Substitutions in a minibinder against protein translation factor SUI1 homolog

The binder covers a surface of protein translation factor SUI1 homolog made of several strands, adjoining loops and one side of a helix. The binder itself is a helical miniprotein of 92 residues. Every structure and change in binding described here is a computer prediction, not a laboratory observation.

Target sequence: MIGGICPTCGLPKELCICEEVAKEQQRINVKVNKRRYGKEVTVIEGLDPTDIDLEDLSKFMKGKLACGGTVKGNSIELQGNHRDRVKELLSLKGYSTENIS

Starting binder sequence: SNAVNVADEVAEKAAEEYPDDPDREEVAEEVAKEIKDTAENYGKVEDVIMMANGQIAEIDKILEGLDPDSEDAKGLRLMKLIYERAKEVLES

Backbone model:
Amino acid sequence: MIGGICPTCGLPKELCICEEVAKEQQRINVKVNKRRYGKEVTVIEGLDPTDIDLEDLSKFMKGKLACGGTVKGNSIELQGNHRDRVKELLSLKGYSTENIS
Amino acid sequence: SNAVNVADEVAEKAAEEYPDDPDREEVAEEVAKEIKDTAENYGKVEDVIMMANGQIAEIDKILEGLDPDSEDAKGLRLMKLIYERAKEVLES
């Protein structure tokens, strides 16, 4: 019993939901931000660089969308409004649609 | 890389052609920074050209809906000029 206790919440391991809660609060967010003069960018946030090769994902997106873009910190910025297409491409890469907002 | 080395020079030269835009230097600096960031993150000329083409296409679309004498239109034309000149250097 002692060896089965979650150190974070104190519940037995079989009752602990700490990891499930953390995953539900870690979501990929795809948003469109405005820049100077009304220009738009599509921003992919919530990417964990220890799990995701951001440069590889960025190259994939740029190739499929025929647009420019760059990796900035832990986010990918793509030129133009590609929100819906980006969500579709993320689903094709295996990301669950329930975790993409 | 060559894109990094010419970005500031191309931007400064383009800003000189738009002396009446009060933000011309800031716009030129921001576009030059974007070119340099793109070159540093991907290291390929093709990535900079693709970025520039995407920016030019979006600028053209926005300009269709703007008064050509507006301050936004002036800034967008300067941005477009910088991207076009950067492409010319990189494609030559």

At the start, the binder's second helix reaches target Arg36, Tyr37 and Lys62, its third meets Lys39, Glu40 and Gln79, and its fourth rests on Tyr37 and Lys39. Each round makes one substitution in the running best, initially the starting binder, and compares the two.

1. Should p.Met50Phe be carried into the next round? It is optional; predicted binding seems unaffected. Met50, in the binder's third helix, has no steady contact with the target, and phenylalanine only grazes target Ala66. The ring appears to find little to lie against, and the starting binder remains the running best.

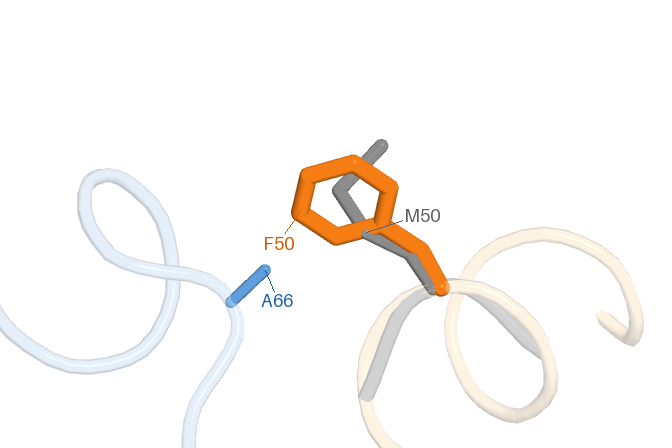
Binder p.Met50Phe near target Ala66, with the old binder laid onto the new pose, the old side chain gray, the new one orange and the target blue. These views use one predicted model apiece and draw its polar contacts as dashes; the text goes by what most predictions agree on, which may be fewer bonds.

2. What is the call on p.Leu76Lys: keep, cut or indifferent? Cut; modelled binding worsens sharply. Leu76, in the binder's fourth helix, packs against target Tyr37 and Lys39. The variant cannot be placed on the target with confidence, so its contacts are unknown. A likely cost is trading nonpolar packing for a positive charge beside a target lysine.

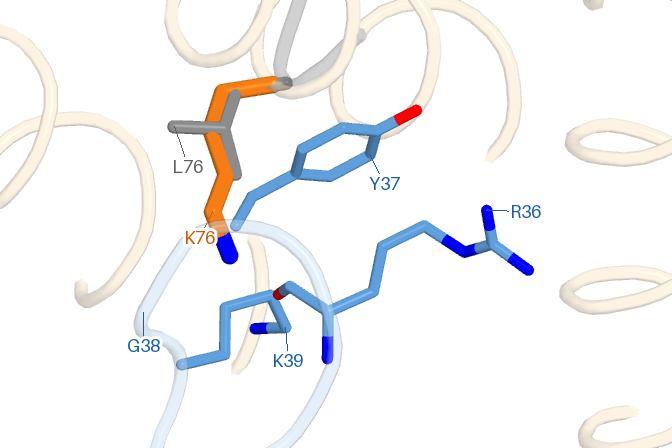
Binder p.Leu76Lys laid onto the earlier design's pose, with target Arg36, Tyr37, Gly38 and Lys39.

3. Assume p.Ile62Phe is introduced. Is binding predicted to drop? Yes, steeply. Ile62, in the binder's third helix, rests against target Lys39, whereas the phenylalanine variant has no reliable pose. The rigid ring may be too large for the space that isoleucine fills.

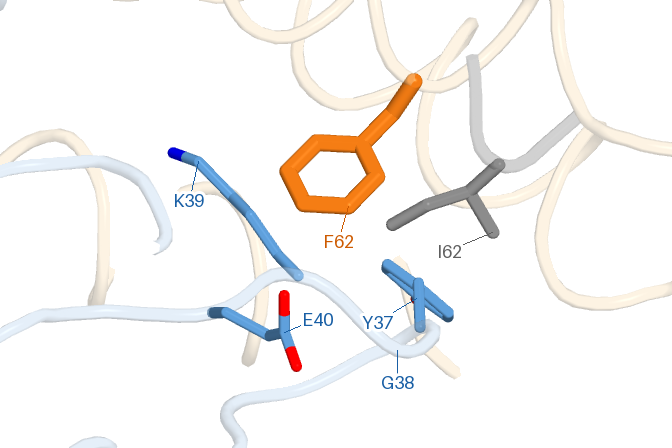
Binder p.Ile62Phe with target Tyr37, Gly38, Lys39 and Glu40.

4. Should p.Thr38Val go forward? Yes; it is predicted to boost binding. Thr38, in the binder's second helix, has no steady target partner, but valine packs against target Cys67. Replacing a hydroxyl with a methyl preserves the shape and probably suits the fairly nonpolar cysteine. Binder Asp37 also gains packing and a salt bridge with target Lys62, plus a hydrogen bond to the backbone of target Gly69. This variant becomes the running best.

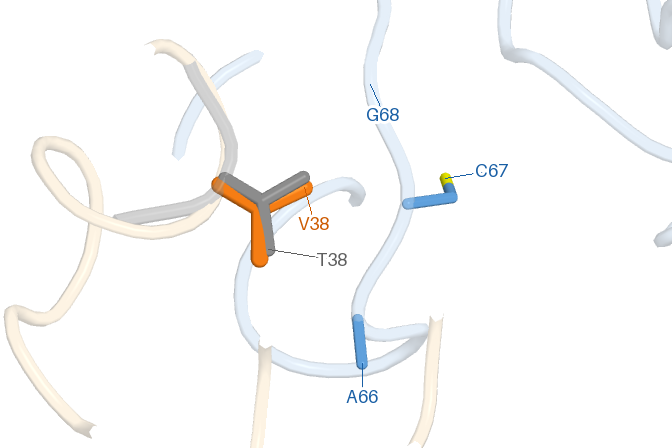
Binder p.Thr38Val with target Ala66, Cys67 and Gly68, the old binder laid onto the new pose.

5. Is p.Tyr42Gln one to keep, one to cut, or neither? Keep; computed binding improves, making this the running best. In the binder's second helix, Tyr42 by now lies against target Gly63, as does its replacement. Packing is lost between binder Asp37 and target Lys62, and between binder Met51 and target Ala66. The contacts do not explain the gain, though a smaller polar side chain may suit this lysine-rich target helix.

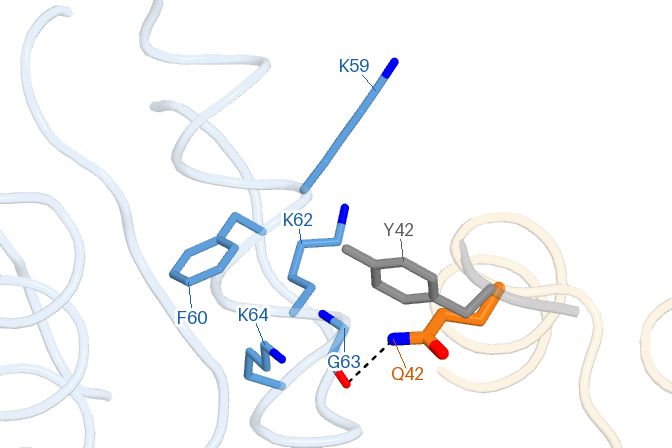
Binder p.Tyr42Gln with target Lys59, Lys62, Gly63 and Lys64.

6. Suppose p.Asn41Asp is made. Is binding expected to fall? Yes, it is. Asn41, in the binder's second helix, hydrogen-bonds to the backbone of target Lys59 and packs against Lys59 and Lys62. Aspartate exchanges these contacts for a salt bridge with Lys62, while binder Glu30 loses its bridge to target Arg36. The amide can donate a hydrogen bond, which seems more valuable here than a charge.

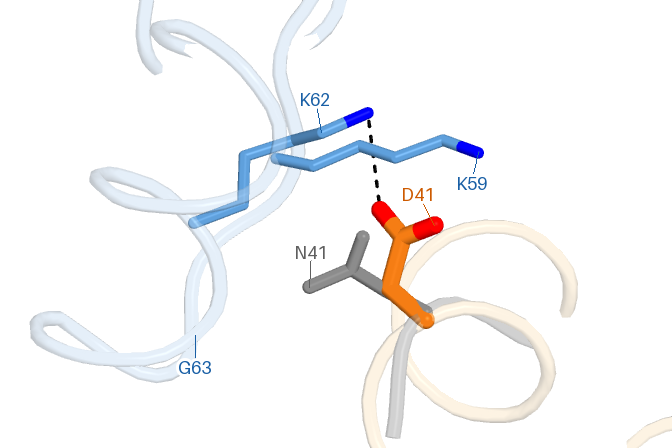
Binder p.Asn41Asp with target Lys59, Lys62 and Gly63.

7. Does p.Glu58Asp belong in the next round? No; it is predicted to undermine binding. Glu58, in the binder's third helix, packs and forms a salt bridge with target Lys39, and hydrogen-bonds to the backbone of target Glu40 despite their like charges. Aspartate merely brushes target Gly80, although binder Met51 regains packing with target Ala66. One carbon shorter, the acid probably cannot reach its former partners.

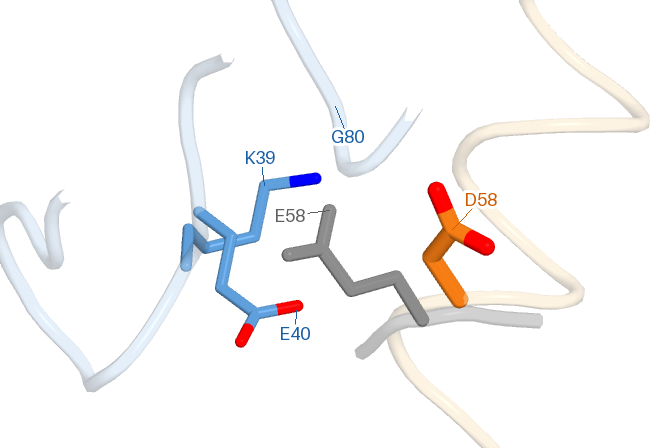
Binder p.Glu58Asp with target Lys39, Glu40 and Gly80.

8. Keep, cut or indifferent on p.Glu30Ile? Indifferent; modelled binding is flat. Glu30, in the binder's second helix, forms a salt bridge with target Arg36, while isoleucine hardly reaches target Tyr37. New contacts may offset the loss: binder Glu34 hydrogen-bonds to the backbone of target Gly68 and packs against target Gln79, and binder Asp37 settles against Gly68. The running best is unchanged.

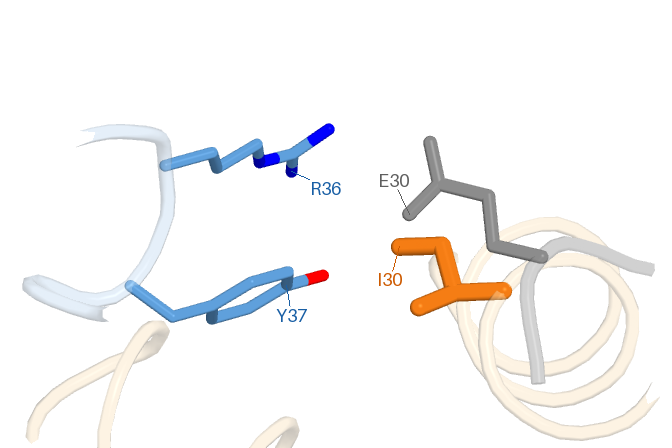
Binder p.Glu30Ile with target Arg36 and Tyr37.

9. Assume p.Asp47Gln is introduced. Is binding predicted to drop? No, it is predicted to rise. Asp47, in the binder's third helix, packs against target Ala66. Glutamine retains that contact and adds a hydrogen bond to the backbone of target Gly63, plausibly because it is longer and has a donor group that aspartate lacks. This variant becomes the running best.

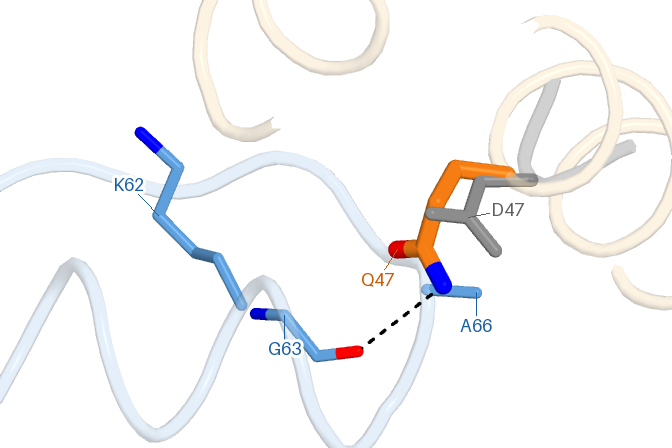
Binder p.Asp47Gln with target Lys62, Gly63 and Ala66.

10. Should p.Glu26Asp go forward? It is optional; computed binding is about the same, and the running best stands. Glu26, in the binder's second helix, forms a salt bridge with target Arg36, but the shorter aspartate makes no lasting contact. Binder Asp23 also pairs with that arginine, which may make one bridge dispensable.

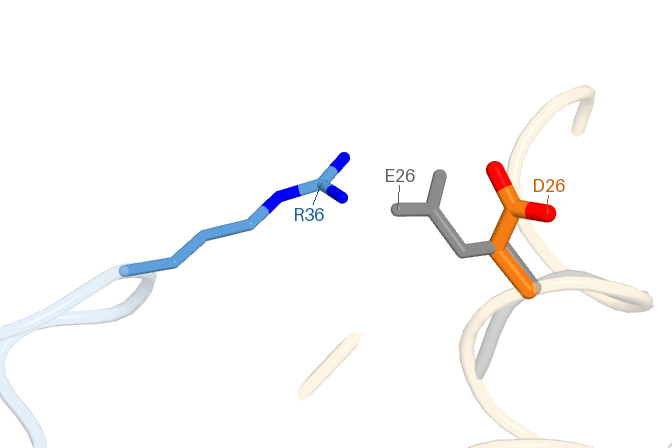
Binder p.Glu26Asp with target Arg36.

11. What is the call on p.Ile62Met? Cut; predicted binding worsens. Binder Ile62 packs against target Lys39, and methionine touches both Gly38 and Lys39, but binder Glu58 loses its own packing with that lysine. Together with the phenylalanine result, this suggests that compact, branched isoleucine fits better than longer side chains.

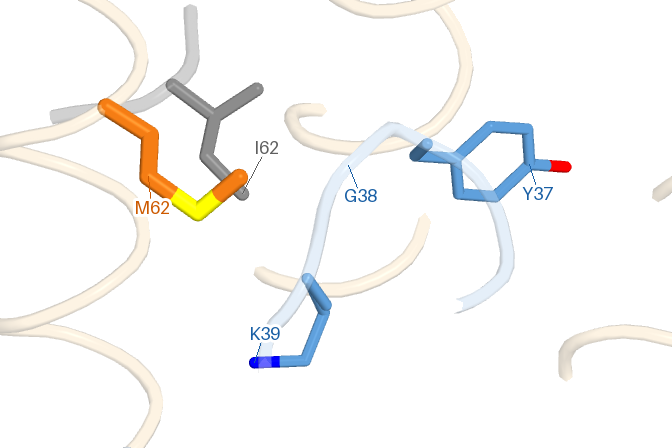
Binder p.Ile62Met with target Tyr37, Gly38 and Lys39.

12. With p.Gln42Leu in place, is binding expected to weaken? Yes, it is. Both side chains lie against target Gly63, but with leucine, binder Asn41 loses its hydrogen bond to the backbone of target Lys59, and binder Gln47 loses its packing with target Ala66. As with tyrosine, a more hydrophobic residue seems less suited to this position.

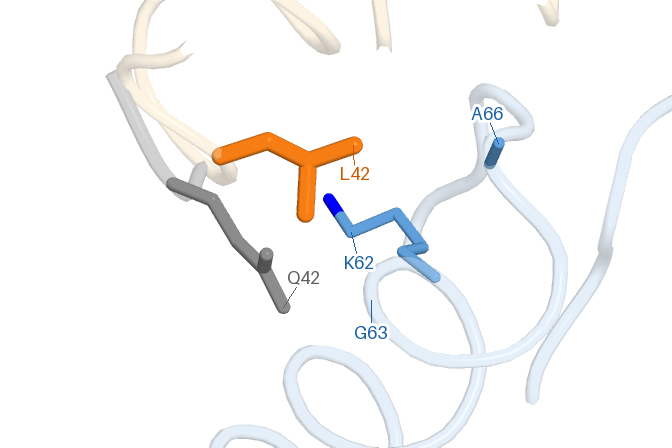
Binder p.Gln42Leu with target Lys62, Gly63 and Ala66.

13. Should p.Val38Phe be carried into the next round? No; it is predicted to weaken binding. Binder Val38 contacts target Cys67, while phenylalanine covers both Ala66 and Cys67, as binder Met51 now does too. However, binder Asp37 loses its salt bridge to target Lys62 and its hydrogen bond to target Gly69, and binder Asp23 loses its bridge to target Arg36. The added bulk may shift the second helix away from these partners.

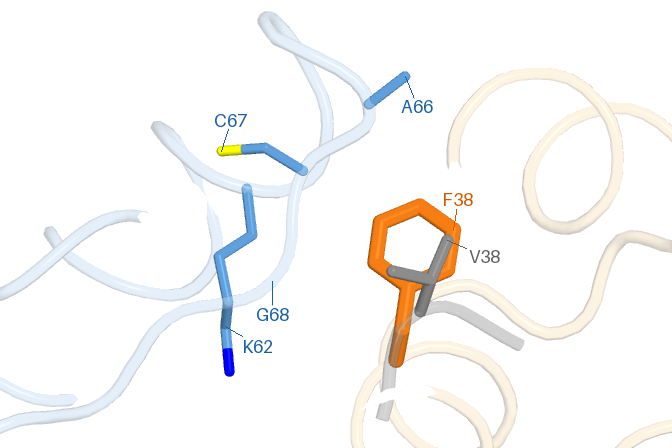
Binder p.Val38Phe with target Lys62, Ala66, Cys67 and Gly68.

14. Keep, cut or indifferent on p.Gln42Glu? Indifferent; computed binding holds level, so glutamine stays. Glutamate rests against target Gly63 just as glutamine does. Their similar size and polarity appear to matter more than their difference in charge.

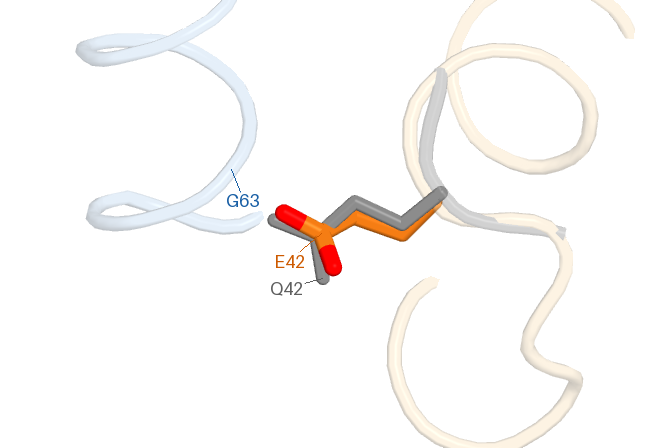
Binder p.Gln42Glu with target Gly63.

15. Suppose p.Met51Phe is made. Is binding predicted to fall? Yes, by a large margin. Met51, in the binder's third helix, only skims target Ala66 and Cys67; phenylalanine packs against both and against target Gln79. Binder Glu34 gains contact with Gln79, and binder Gln42 trades its packing with target Gly63 for a hydrogen bond to the backbone of target Lys62. Binder Gln47 loses its hold on both Gly63 and Ala66, suggesting that the ring displaces more useful contacts.

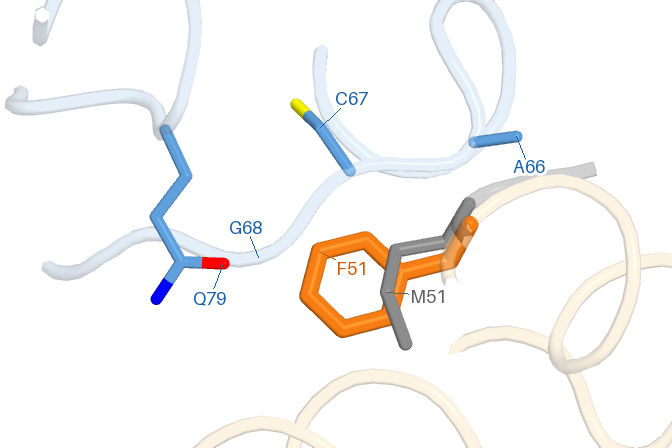
Binder p.Met51Phe with target Ala66, Cys67, Gly68 and Gln79.

16. Does p.Asn41Met belong in the running best? No; modelled binding is far weaker. Methionine still packs against target Lys59 but lacks asparagine's backbone hydrogen bond there and its contact with target Lys62. Binder Met51 also replaces Gln47 against target Ala66. Both substitutions at position 41 remove the hydrogen-bond donor, which points to the amide as the important feature.

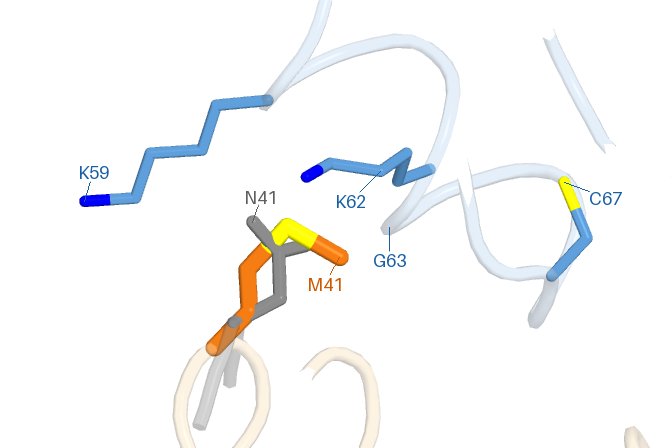
Binder p.Asn41Met with target Lys59, Lys62, Gly63 and Cys67.

17. What is the call on p.Met50Glu? Indifferent; predicted binding is flat, and methionine stays. In the running best, binder Met50 packs against target Ala66, and glutamate does likewise, perhaps through its carbon stem. The position appears to tolerate an acid as readily as an aromatic ring.

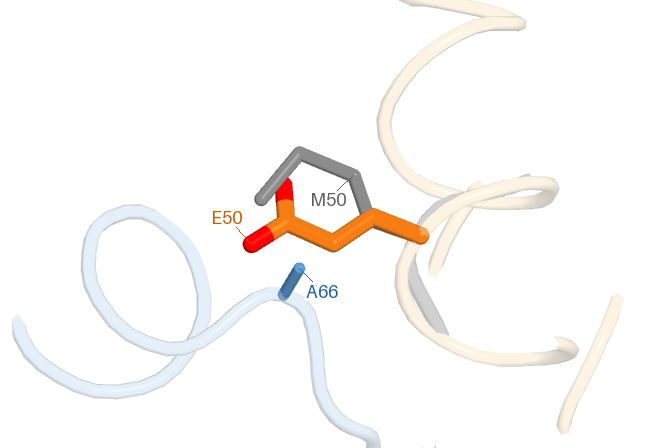
Binder p.Met50Glu with target Ala66.

18. Assume p.Met51Val is introduced. Is binding predicted to drop? Yes, sharply. Valine packs against target Ala66 and Cys67, which methionine only grazes. Yet binder Val38 loses contact with Cys67, binder Asp37 loses its hydrogen bond to target Gly69, and binder Asp23 loses its bridge to target Arg36. Since both a larger and a smaller residue fare much worse, methionine's flexible, unbranched shape may be what lets its neighbours sit well.

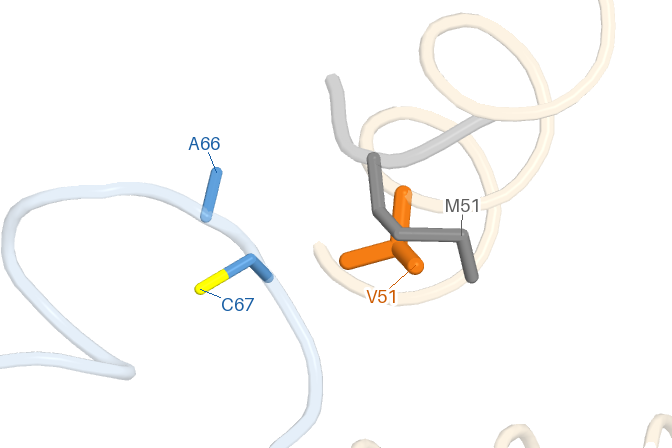
Binder p.Met51Val with target Ala66 and Cys67.

The best design overall is p.Thr38Val + p.Tyr42Gln + p.Asp47Gln, which is predicted to bind far better than the starting binder.

Final binder sequence: SNAVNVADEVAEKAAEEYPDDPDREEVAEEVAKEIKDVAENQGKVEQVIMMANGQIAEIDKILEGLDPDSEDAKGLRLMKLIYERAKEVLES

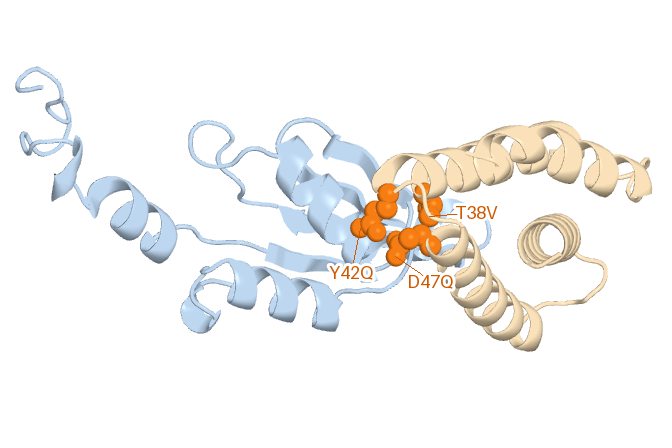
The whole final complex, with the target pale blue, the binder pale orange and the side chains that differ from the start as orange spheres.

Around target Tyr37 and Lys39, the predictions favor nonpolar packing from binder Ile62 and Leu76, with an acid at position 58 long enough to reach the lysine. Binder Val27, Gln55, Asp72 and Met79 also contact this patch, though no round tests them.

Along the target's helix and adjoining loop, the predictions favor a small nonpolar residue, binder Val38, against Cys67. They also favor amides that hydrogen-bond to the target backbone: binder Asn41 to Lys59 and binder Gln47 to Gly63. Binder position 42 does best with polar glutamine or glutamate, and position 51 with methionine. Binder Asp37, itself untested, adds links to target Lys62 and Gly69, while positions 26, 30 and 50 tolerate the substitutions tried.

On the binder, the predictions argue against a positive charge at 76, larger side chains at 38 or 62, a shorter acid at 58, loss of the amide at 41, hydrophobic residues at 42, and aromatic or branched residues at 51. They favor side chains that fit while preserving their neighbours' hydrogen bonds and packing over those that simply touch more of the target.